Client: How does a nanobody grip a site that mixes exposed strand backbone, greasy leucines and charged side chains? The target is a single-stranded DNA-binding protein from Rhodocyclales.

Target sequence: MSAVQPIPSQSPQTTIKPGQVLVVGRCVSAKRQGQLYVHLIVMPAPDPYSSPATVEVLAKTRQADSEQDVRLLCRLGGYRRSYKSVDRETGEVRNVQTADNKLFLLED

Starting nanobody: EVQLVESGGGLVQPGGSLRLSCTASGMISSKPEMGWYRQAPGNQRELAATIAYIGLTTYADSVKGRFTISRDKNTVYLQMNSLKPEDTAVYYCHLNQNWVRLSGPQYWGQGTQVTVSS

Structure prediction before any mutation:
């Protein structure tokens, strides 16, 4: 019989609702694209054996300049896409469905 | 310039409850964060709870489940339940004018004493 003790967390705990993503990182760029600003944010790696993630955050206004650290609470949104794919050897046509995921800054 | 006015501290027995409040006045930005930090004698000031302008809350592990932070306009409240002697400290209201940029002008209240003792 073995007993496994959980290791307590030392970090503050933050309440995030379903469908929300808290993006904490450094802004690489922020460029206007249509009616929105697209922010490229490099997030720290979660551990020494992982690569940092880079994400795009869409907002109505510019949230940061290059090299600024930011916290951005986002909603995971987007839409479903479909397209036709044709097998080159058989000519079979397939309807392929995919998701176009977006991170939108939550506005107050 | 921002002023923070705190109230609600006092002496309470273990297991008891207190509710702290802090009202901010002056020129407050559109994206502030408010919250409570505490400092026991001989220790560094530590975060207890914060709430960002968009409603996102953060709690220290030592108080999660027992403390609840809330905000009504420029007033923040800290409901402290199931109080323990370890919660004895001076509690400081804090305001950060720019939650998004991780920096910005910061303001502190004068502090209110919370004492949990038999």
């Amino acid at each position: 019989m073995s007993a496994v003790q959980p290791i307590p967390s030392q970090s503050p705990q933050t309440t995030i609702k379903p469908g929300q993503v808290l993006v904490v990182g450094r802004c690489v760029s922020a460029k206007r694209q249509g009616q929105l600003y697209v922010h490229l944010i490099v997030m720290p790696a979660p551990d020494p054996y992982s690569s940092p993630a880079t994400v795009e955050v869409l907002a109505k206004t510019r949230q940061a300049d290059s090299e600024q650290d930011v916290r951005l609470l986002c909603r995971l949104g987007g839409y479903r896409r479909s397209y036709k794919s044709v097998d080159r050897e058989t000519g079979e046509v397939r309807n392929v469905q995919t998701a176009d995921n977006k991170l939108f800054l939550l506005e107050d | 310039e921002v002023q923070l006015v705190e109230s609600g501290g006092g002496l309470v027995q273990p297991g008891g409850s207190l509710r702290l409040s802090c009202t901010a006045s002056g020129m407050i930005s559109s994206k502030p964060e408010m919250g409570w930090y505490r400092q026991a004698p001989g220790n560094q000031r530590e975060l207890a709870a914060t709430i960002a302008y968009i409603g996102l809350t953060t709690y220290a592990d030592s108080v999660k489940g027992r403390f609840t932070i809330s905000r009504d306009k420029n007033t923040v409240y800290l409901q402290m339940n199931s109080l323990k002697p370890e919660d004895t400290a001076v509690y400081y209201c804090h305001l950060n004018q720019n939650w998004v940029r991780l920096s910005g002008p910061q303001y502190w209240g004068q502090g209110t004493q919370v004492t949990v003792s038999s």

Consultant: It has to satisfy the polar groups it buries while fitting the nonpolar patches. Every structure and effect I describe is predicted, with no binding measurements behind it. Numbering runs sequentially along each chain, without an antibody scheme.

Client: Substitutions are always in the binder. Is complex formation favoured by asparagine in place of Lys31, phenylalanine in place of Tyr53 and arginine in place of Tyr59?

Consultant: Strongly disfavoured, by prediction. In the parent sequence, CDR1's Lys31 hydrogen-bonds to target Gln63, while CDR2's Tyr53 rests on target Asp108 and Tyr59 pairs backbones with target Gln13. The mutant has no reliable placement, and I cannot single out a cause.

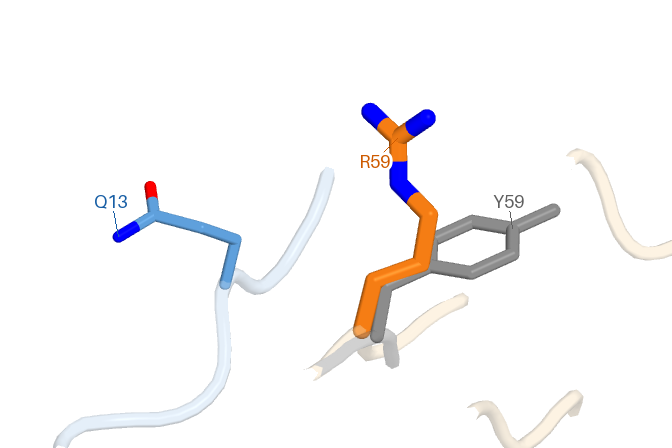
Arginine in place of Tyr59 beside target Gln13, with the old side chain gray, the new one orange and target residues blue. The close-ups each come from a single predicted structure, whose polar contacts are dashed; the description keeps to bonds found in a majority of the models.

Client: If I introduce tyrosine in place of Val100, in CDR3, does binding go down?

Consultant: Yes, predicted binding drops sharply. Val100 pairs backbones with target Arg71, and the mutant finds no convincing fit. Perhaps the ring is too bulky so near the strand.

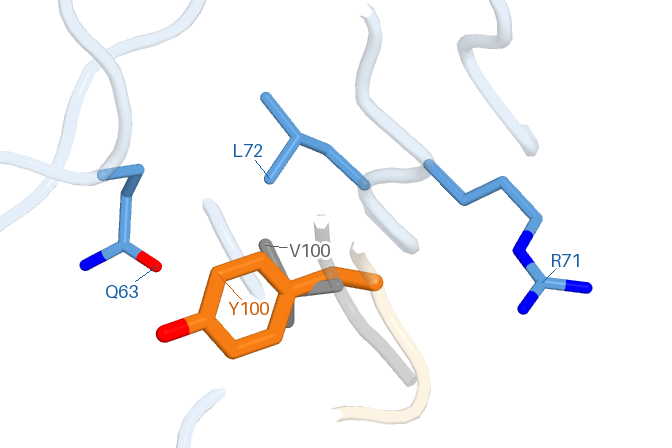
Tyrosine in place of Val100, overlaid on the parent's pose, with target Gln63, Arg71 and Leu72.

Client: Rate serine in place of Thr58, leucine in place of Trp99 and histidine in place of Gln106.

Consultant: Very harmful, the predictions say. CDR2's Thr58 touches target Pro12 and hydrogen-bonds to Thr14; CDR3's Trp99 covers target Leu22 and Arg71; binder Gln106 has no lasting contact. Trimming contacting side chains may hurt, but the mutant's placement is too uncertain to tell.

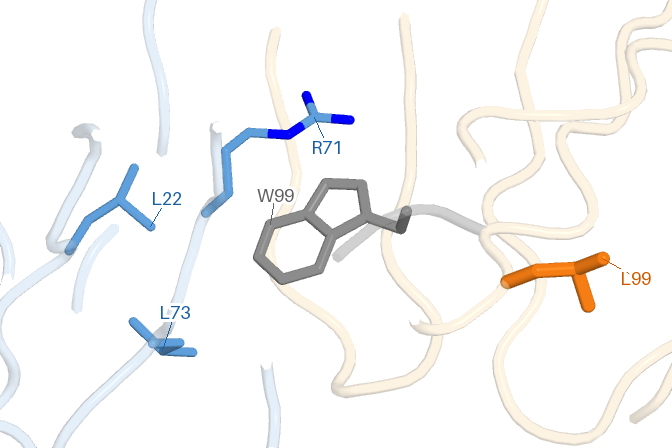
Leucine in place of Trp99, overlaid on the parent's pose, with target Leu22, Arg71 and Leu73.

Client: Is the complex favoured by arginine in place of Glu33, in CDR1?

Consultant: It is predicted to be heavily disfavoured. Glu33 grazes target Arg71, so the substitution plausibly brings positive charges together. No dependable binding mode emerges.

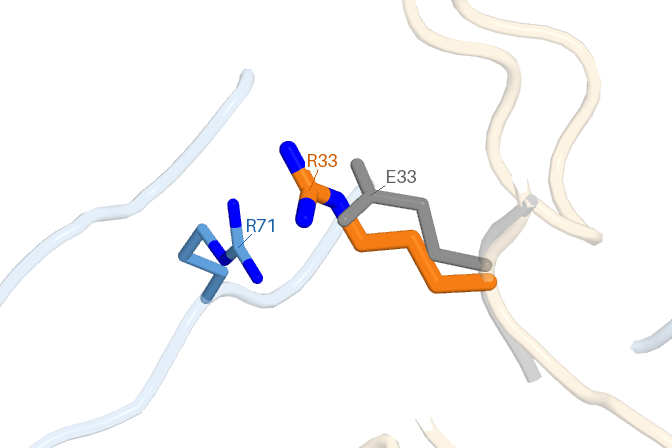
Arginine in place of Glu33, overlaid on the parent's pose, with target Arg71.

Client: With phenylalanine in place of Glu33, isoleucine in place of Thr57 and methionine in place of Tyr59, does binding go down?

Consultant: Yes, steeply, as modelled. The acid near target Arg71 disappears, and CDR2 changes where it pairs backbones with target Thr15 and Gln13. With no trustworthy structure, their shares remain unknown.

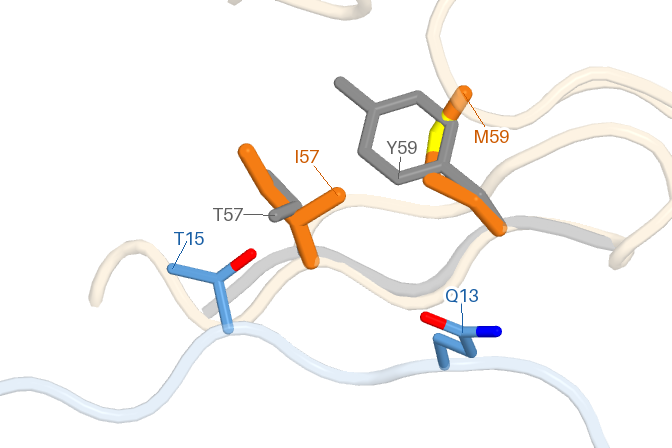
Isoleucine in place of Thr57 and methionine in place of Tyr59, overlaid on the parent's pose, with target Gln13 and Thr15.

Client: Rate asparagine in place of Val100, leucine in place of Arg101 and serine in place of Gly104, all in CDR3.

Consultant: Highly beneficial, by prediction. Asn100 keeps the backbone pairing with target Arg71, adds a hydrogen bond to Gln63 and lies against Leu72. Leu101 gives up arginine's hydrogen bonds to target Gln63 and Gln68, nestling against Ala64 and Gln68. Ser104 makes no lasting contact. Binder Leu102 now pairs backbones with target Asp69, and binder Trp99 reaches target Leu73, though binder Leu56 leaves target Leu22. The loop seems better seated, but no substitution earns the credit alone. This becomes the parent sequence.

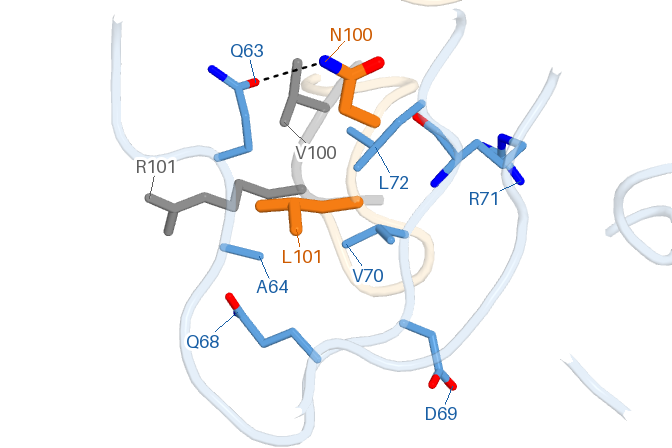
Asparagine in place of Val100 and leucine in place of Arg101, with target residues including Gln63, Ala64, Gln68, Arg71 and Leu72.

Client: Is the complex favoured by phenylalanine in place of Ile54, in CDR2?

Consultant: Disfavoured, in the model. Isoleucine spans target Leu73 and Leu106; the ring keeps only Leu73. The binder shifts, gaining a salt bridge from its Glu33 to target Arg71 but losing contacts from its Lys31, Tyr53 and Trp99. Shape seems to matter beyond greasiness.

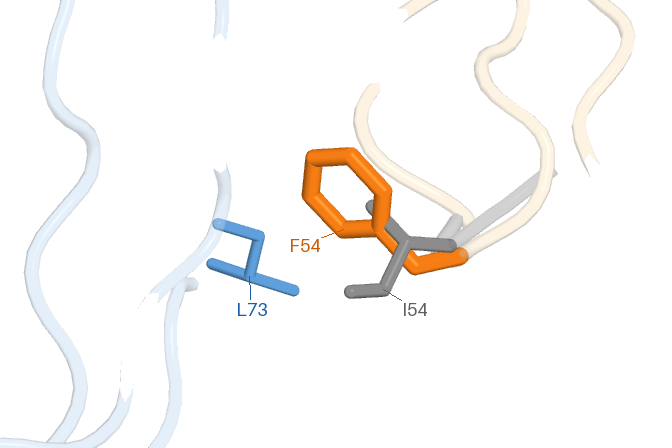
Phenylalanine in place of Ile54 beside target Leu73, with the parent overlaid on the new pose.

Client: If I introduce serine in place of Thr58, valine in place of Ser103 and serine in place of Gln106, does binding go down?

Consultant: No, it is expected to hold about steady. In this parent, Thr58 only brushes target Thr14, and CDR3's Ser103 only brushes target Gln68. None of the new residues keeps a contact, and binder Leu101 slips off target Ala64 as the pose moves. The parent sequence stays.

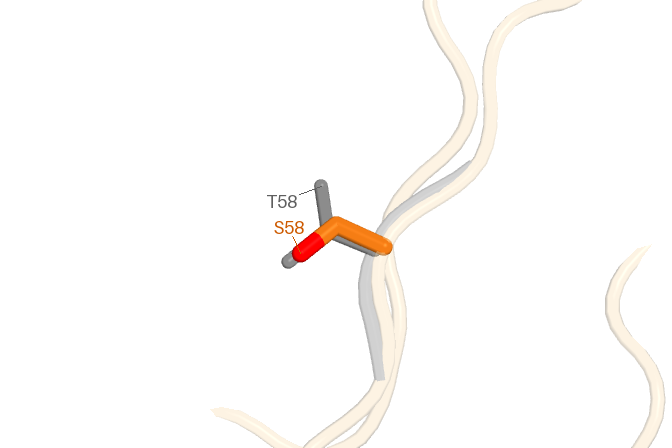
Serine in place of Thr58, with the parent overlaid on the new pose and no target residue near enough to draw.

Client: Rate leucine in place of Tyr59.

Consultant: Neutral, most likely. Tyrosine leans on target Gln13, whereas leucine scarcely reaches it in a shifted pose. The ring appears dispensable here, but nothing is gained, so we keep it.

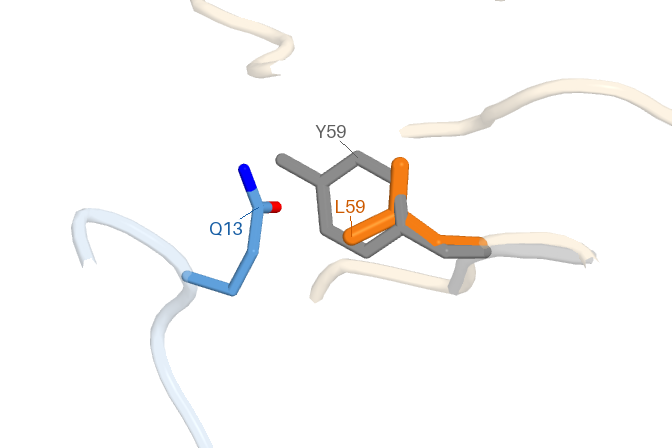
Leucine in place of Tyr59 beside target Gln13, with the parent overlaid on the new pose.

Client: Is the complex favoured by aspartate in place of Tyr53?

Consultant: Strongly disfavoured, as computed. The contact with target Asp108 vanishes, the binder moves and its Ile54 leaves target Leu106. New contacts with target Arg71 and Gln13 do not compensate. An acid facing an acid is a plausible cause, alongside the lost ring.

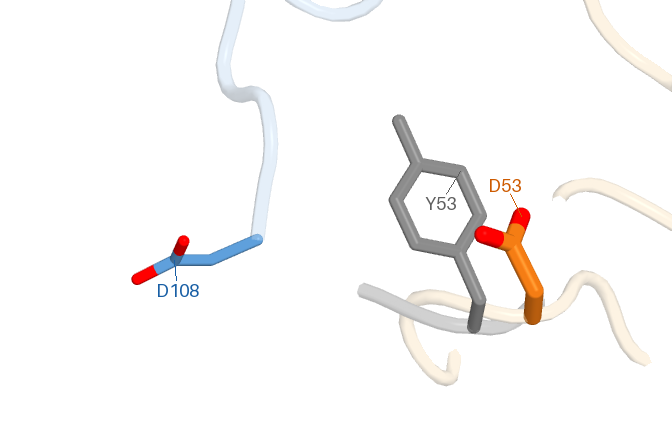
Aspartate in place of Tyr53, with target Asp108.

Client: With glutamate in place of Tyr53, isoleucine in place of Thr57 and aspartate in place of Tyr59, does binding go down?

Consultant: Yes, predicted binding drops. Ile57 and Asp59 pair backbones with target Thr15 and Gln13, but Glu53 puts negative charge beside target Asp108. Binder Trp99 also loses target Leu22, and binder Asn100 its bond to target Gln63. Repulsion fits the aspartate result, though it isn't isolated here.

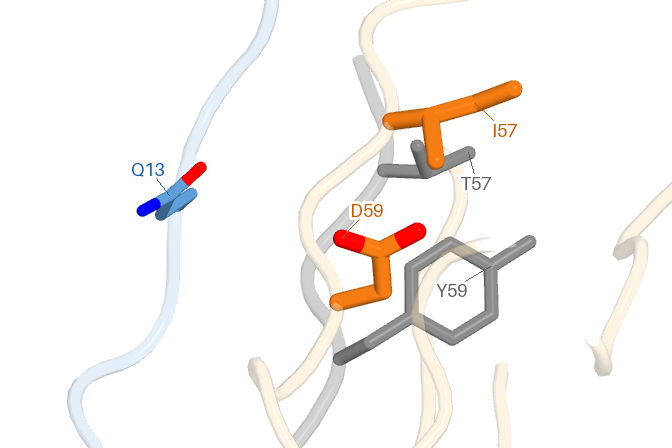
Isoleucine in place of Thr57 and aspartate in place of Tyr59, with target Gln13.

Client: Rate proline in place of Ser103.

Consultant: Very harmful, most likely. Serine merely skims target Gln68, yet the mutant has no credible docking. Since valine was tolerated in combination, I suspect proline's rigid backbone distorts CDR3.

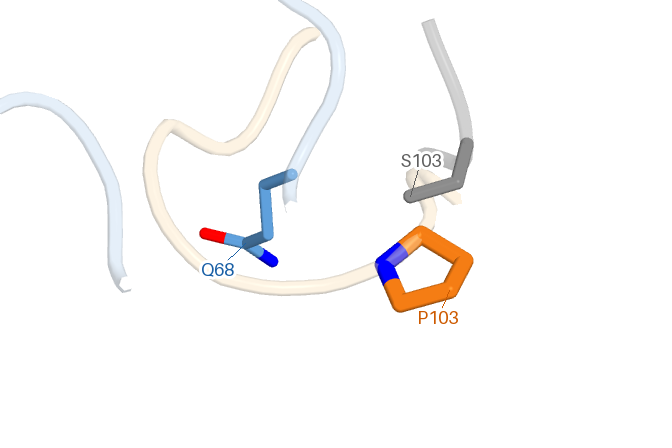
Proline in place of Ser103, overlaid on the parent's pose, with target Gln68.

Client: Is the complex favoured by glutamate in place of Thr58?

Consultant: Neither favoured nor disfavoured, by prediction. The faint contact with target Thr14 goes and the pose shifts. This parent seems to ask little of that side chain, and stays unchanged.

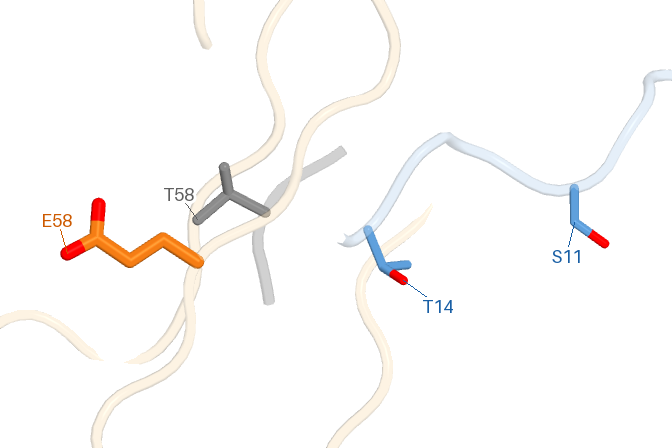
Glutamate in place of Thr58, with target Ser11 and Thr14.

Client: If I introduce leucine in place of Ile54, does binding go down?

Consultant: Yes, it drops in the model. Leucine keeps target Leu106 but trades Leu73 for Asp108. Binder Lys31 loses target Gln63, and binder Tyr53 loses Asp108. Isoleucine's branching apparently suits the span between the target leucines.

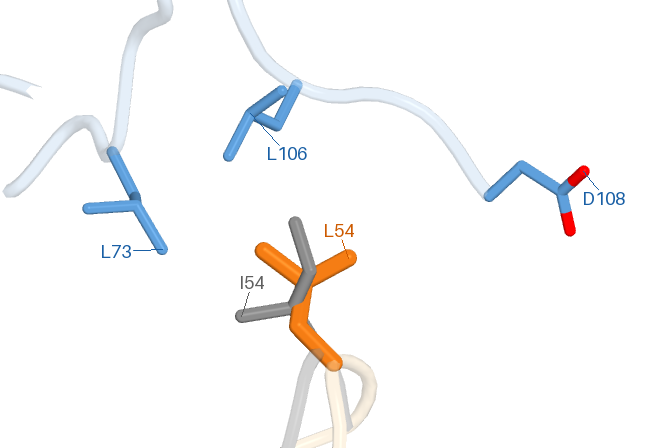
Leucine in place of Ile54, with target Leu73, Leu106 and Asp108.

Client: Rate phenylalanine in place of Trp99.

Consultant: Beneficial, most likely. The smaller ring releases target Leu22 and Leu73 but still lies on Arg71, keeping the backbone hydrogen bond. Binder Glu33 gains a salt bridge to that arginine. The bridge may help, but it also appears in poorer mutants, so contacts don't fully explain the gain. This is the new parent sequence.

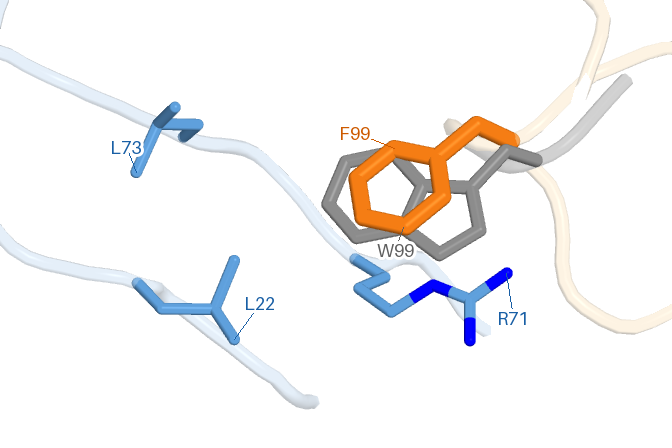
Phenylalanine in place of Trp99, with target Leu22, Arg71 and Leu73.

Client: Is the complex favoured by aspartate in place of Glu33, leucine in place of Ile54 and asparagine in place of Tyr59?

Consultant: Heavily disfavoured, by prediction, with no reliable placement. The shorter acid might miss target Arg71, and leucine at 54 already fared poorly alone. Tyr59 pairs backbones with target Gln13, and its replacement's effect is unclear.

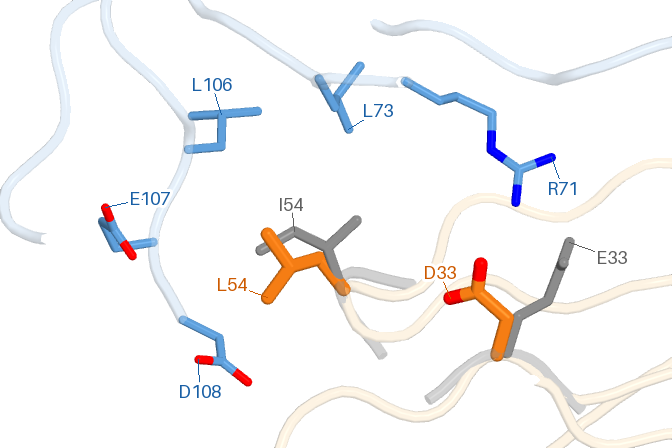
Aspartate in place of Glu33 and leucine in place of Ile54, overlaid on the parent's pose, with target Arg71, Leu73, Leu106, Glu107 and Asp108.

Client: With glycine in place of Phe99, does binding go down?

Consultant: Yes, predicted binding falls sharply. The backbone hydrogen bond to target Arg71 survives, but nothing covers its side chain. That suggests the ring's packing matters, though glycine may also loosen the loop.

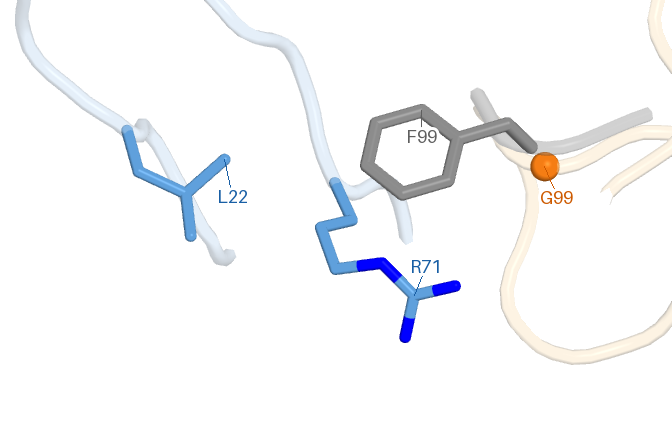
Glycine in place of Phe99, with target Leu22 and Arg71.

Client: Rate serine in place of Ala52, valine in place of Ile54 and tryptophan in place of Phe99.

Consultant: Very harmful, as modelled. CDR2's position 52 has no lasting contact either way. Valine retains only target Leu73, losing Leu106, Glu107 and Asp108. Tryptophan regains target Leu22 and Leu73, but binder Glu33's salt bridge goes, as do hydrogen bonds from binder Thr58 and Tyr59. Both the shorter and the bulkier residue may contribute.

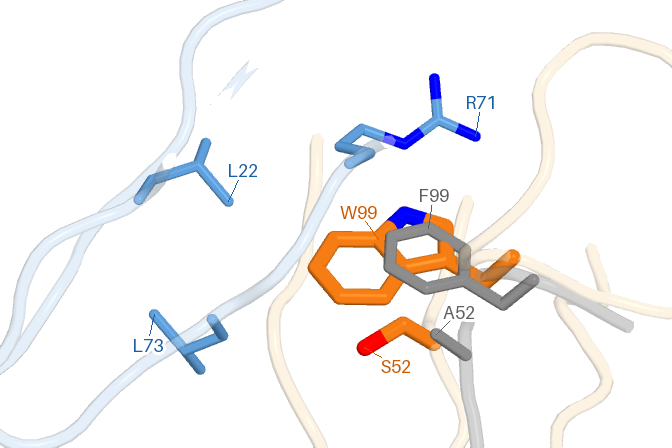
Tryptophan in place of Phe99 and serine in place of Ala52, with target Leu22, Arg71 and Leu73.

Client: Is the complex favoured by glutamate in place of Tyr59, leucine in place of Phe99 and serine in place of Asn100?

Consultant: Strongly disfavoured, the predictions indicate, and no convincing structure emerges. Besides changing the residue paired with target Gln13, this removes the ring on target Arg71 and the amide reaching target Gln63. I cannot separate their effects.

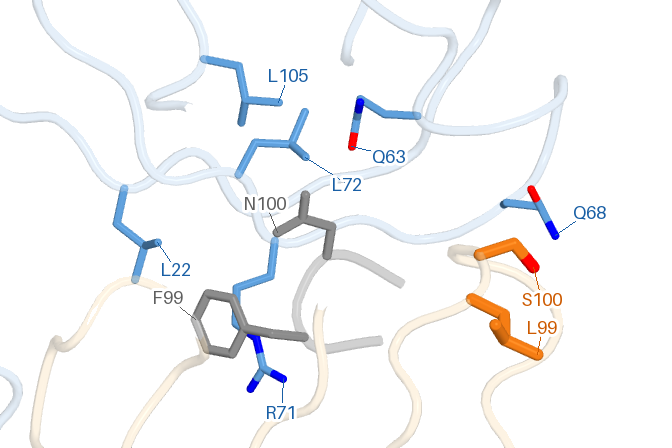
Leucine in place of Phe99 and serine in place of Asn100, overlaid on the parent's pose, with target residues including Gln63, Arg71 and Leu72.

Client: Which design comes out best?

Consultant: The one carrying Phe99, Asn100, Leu101 and Ser104. It is predicted to bind far better than the start, with moderate confidence in its interface.

Final sequence: EVQLVESGGGLVQPGGSLRLSCTASGMISSKPEMGWYRQAPGNQRELAATIAYIGLTTYADSVKGRFTISRDKNTVYLQMNSLKPEDTAVYYCHLNQNFNLLSSPQYWGQGTQVTVSS

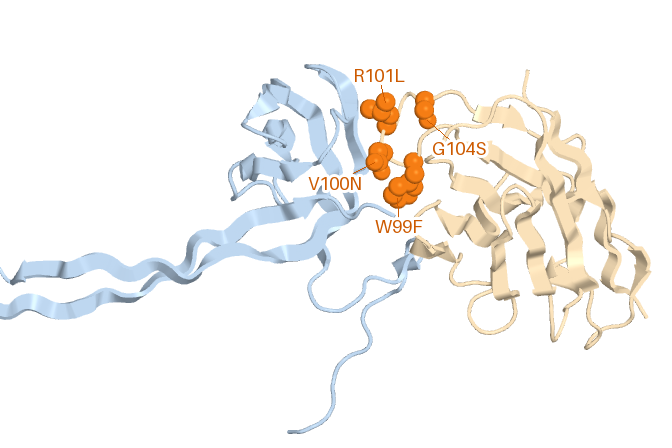
The final complex, with the target pale blue, the binder pale orange and side chains differing from the start as orange spheres.

Client: What does this target want from a binder?

Consultant: The predictions favour backbone pairing along two stretches: binder positions 57 and 59 with target Thr15 and Gln13, and binder 99, 100 and 102 with target Arg71 and Asp69. Framework Asp61 and Lys64 add hydrogen bonds to target Gln13.

Around target Arg71, they favour phenylalanine at binder 99 and glutamate at 33. Asparagine at 100, reaching target Gln63, and leucine at 101, against target Ala64 and Gln68, are supported as part of a group. Isoleucine at 54 best spans target Leu73 and Leu106, with tyrosine at 53 resting on target Asp108. Binder positions 58 and 59 tolerate some side-chain changes.

They argue against acids at binder 53, arginine at 33, reshaping 54, glycine at 99, tyrosine at 100 and proline at 103.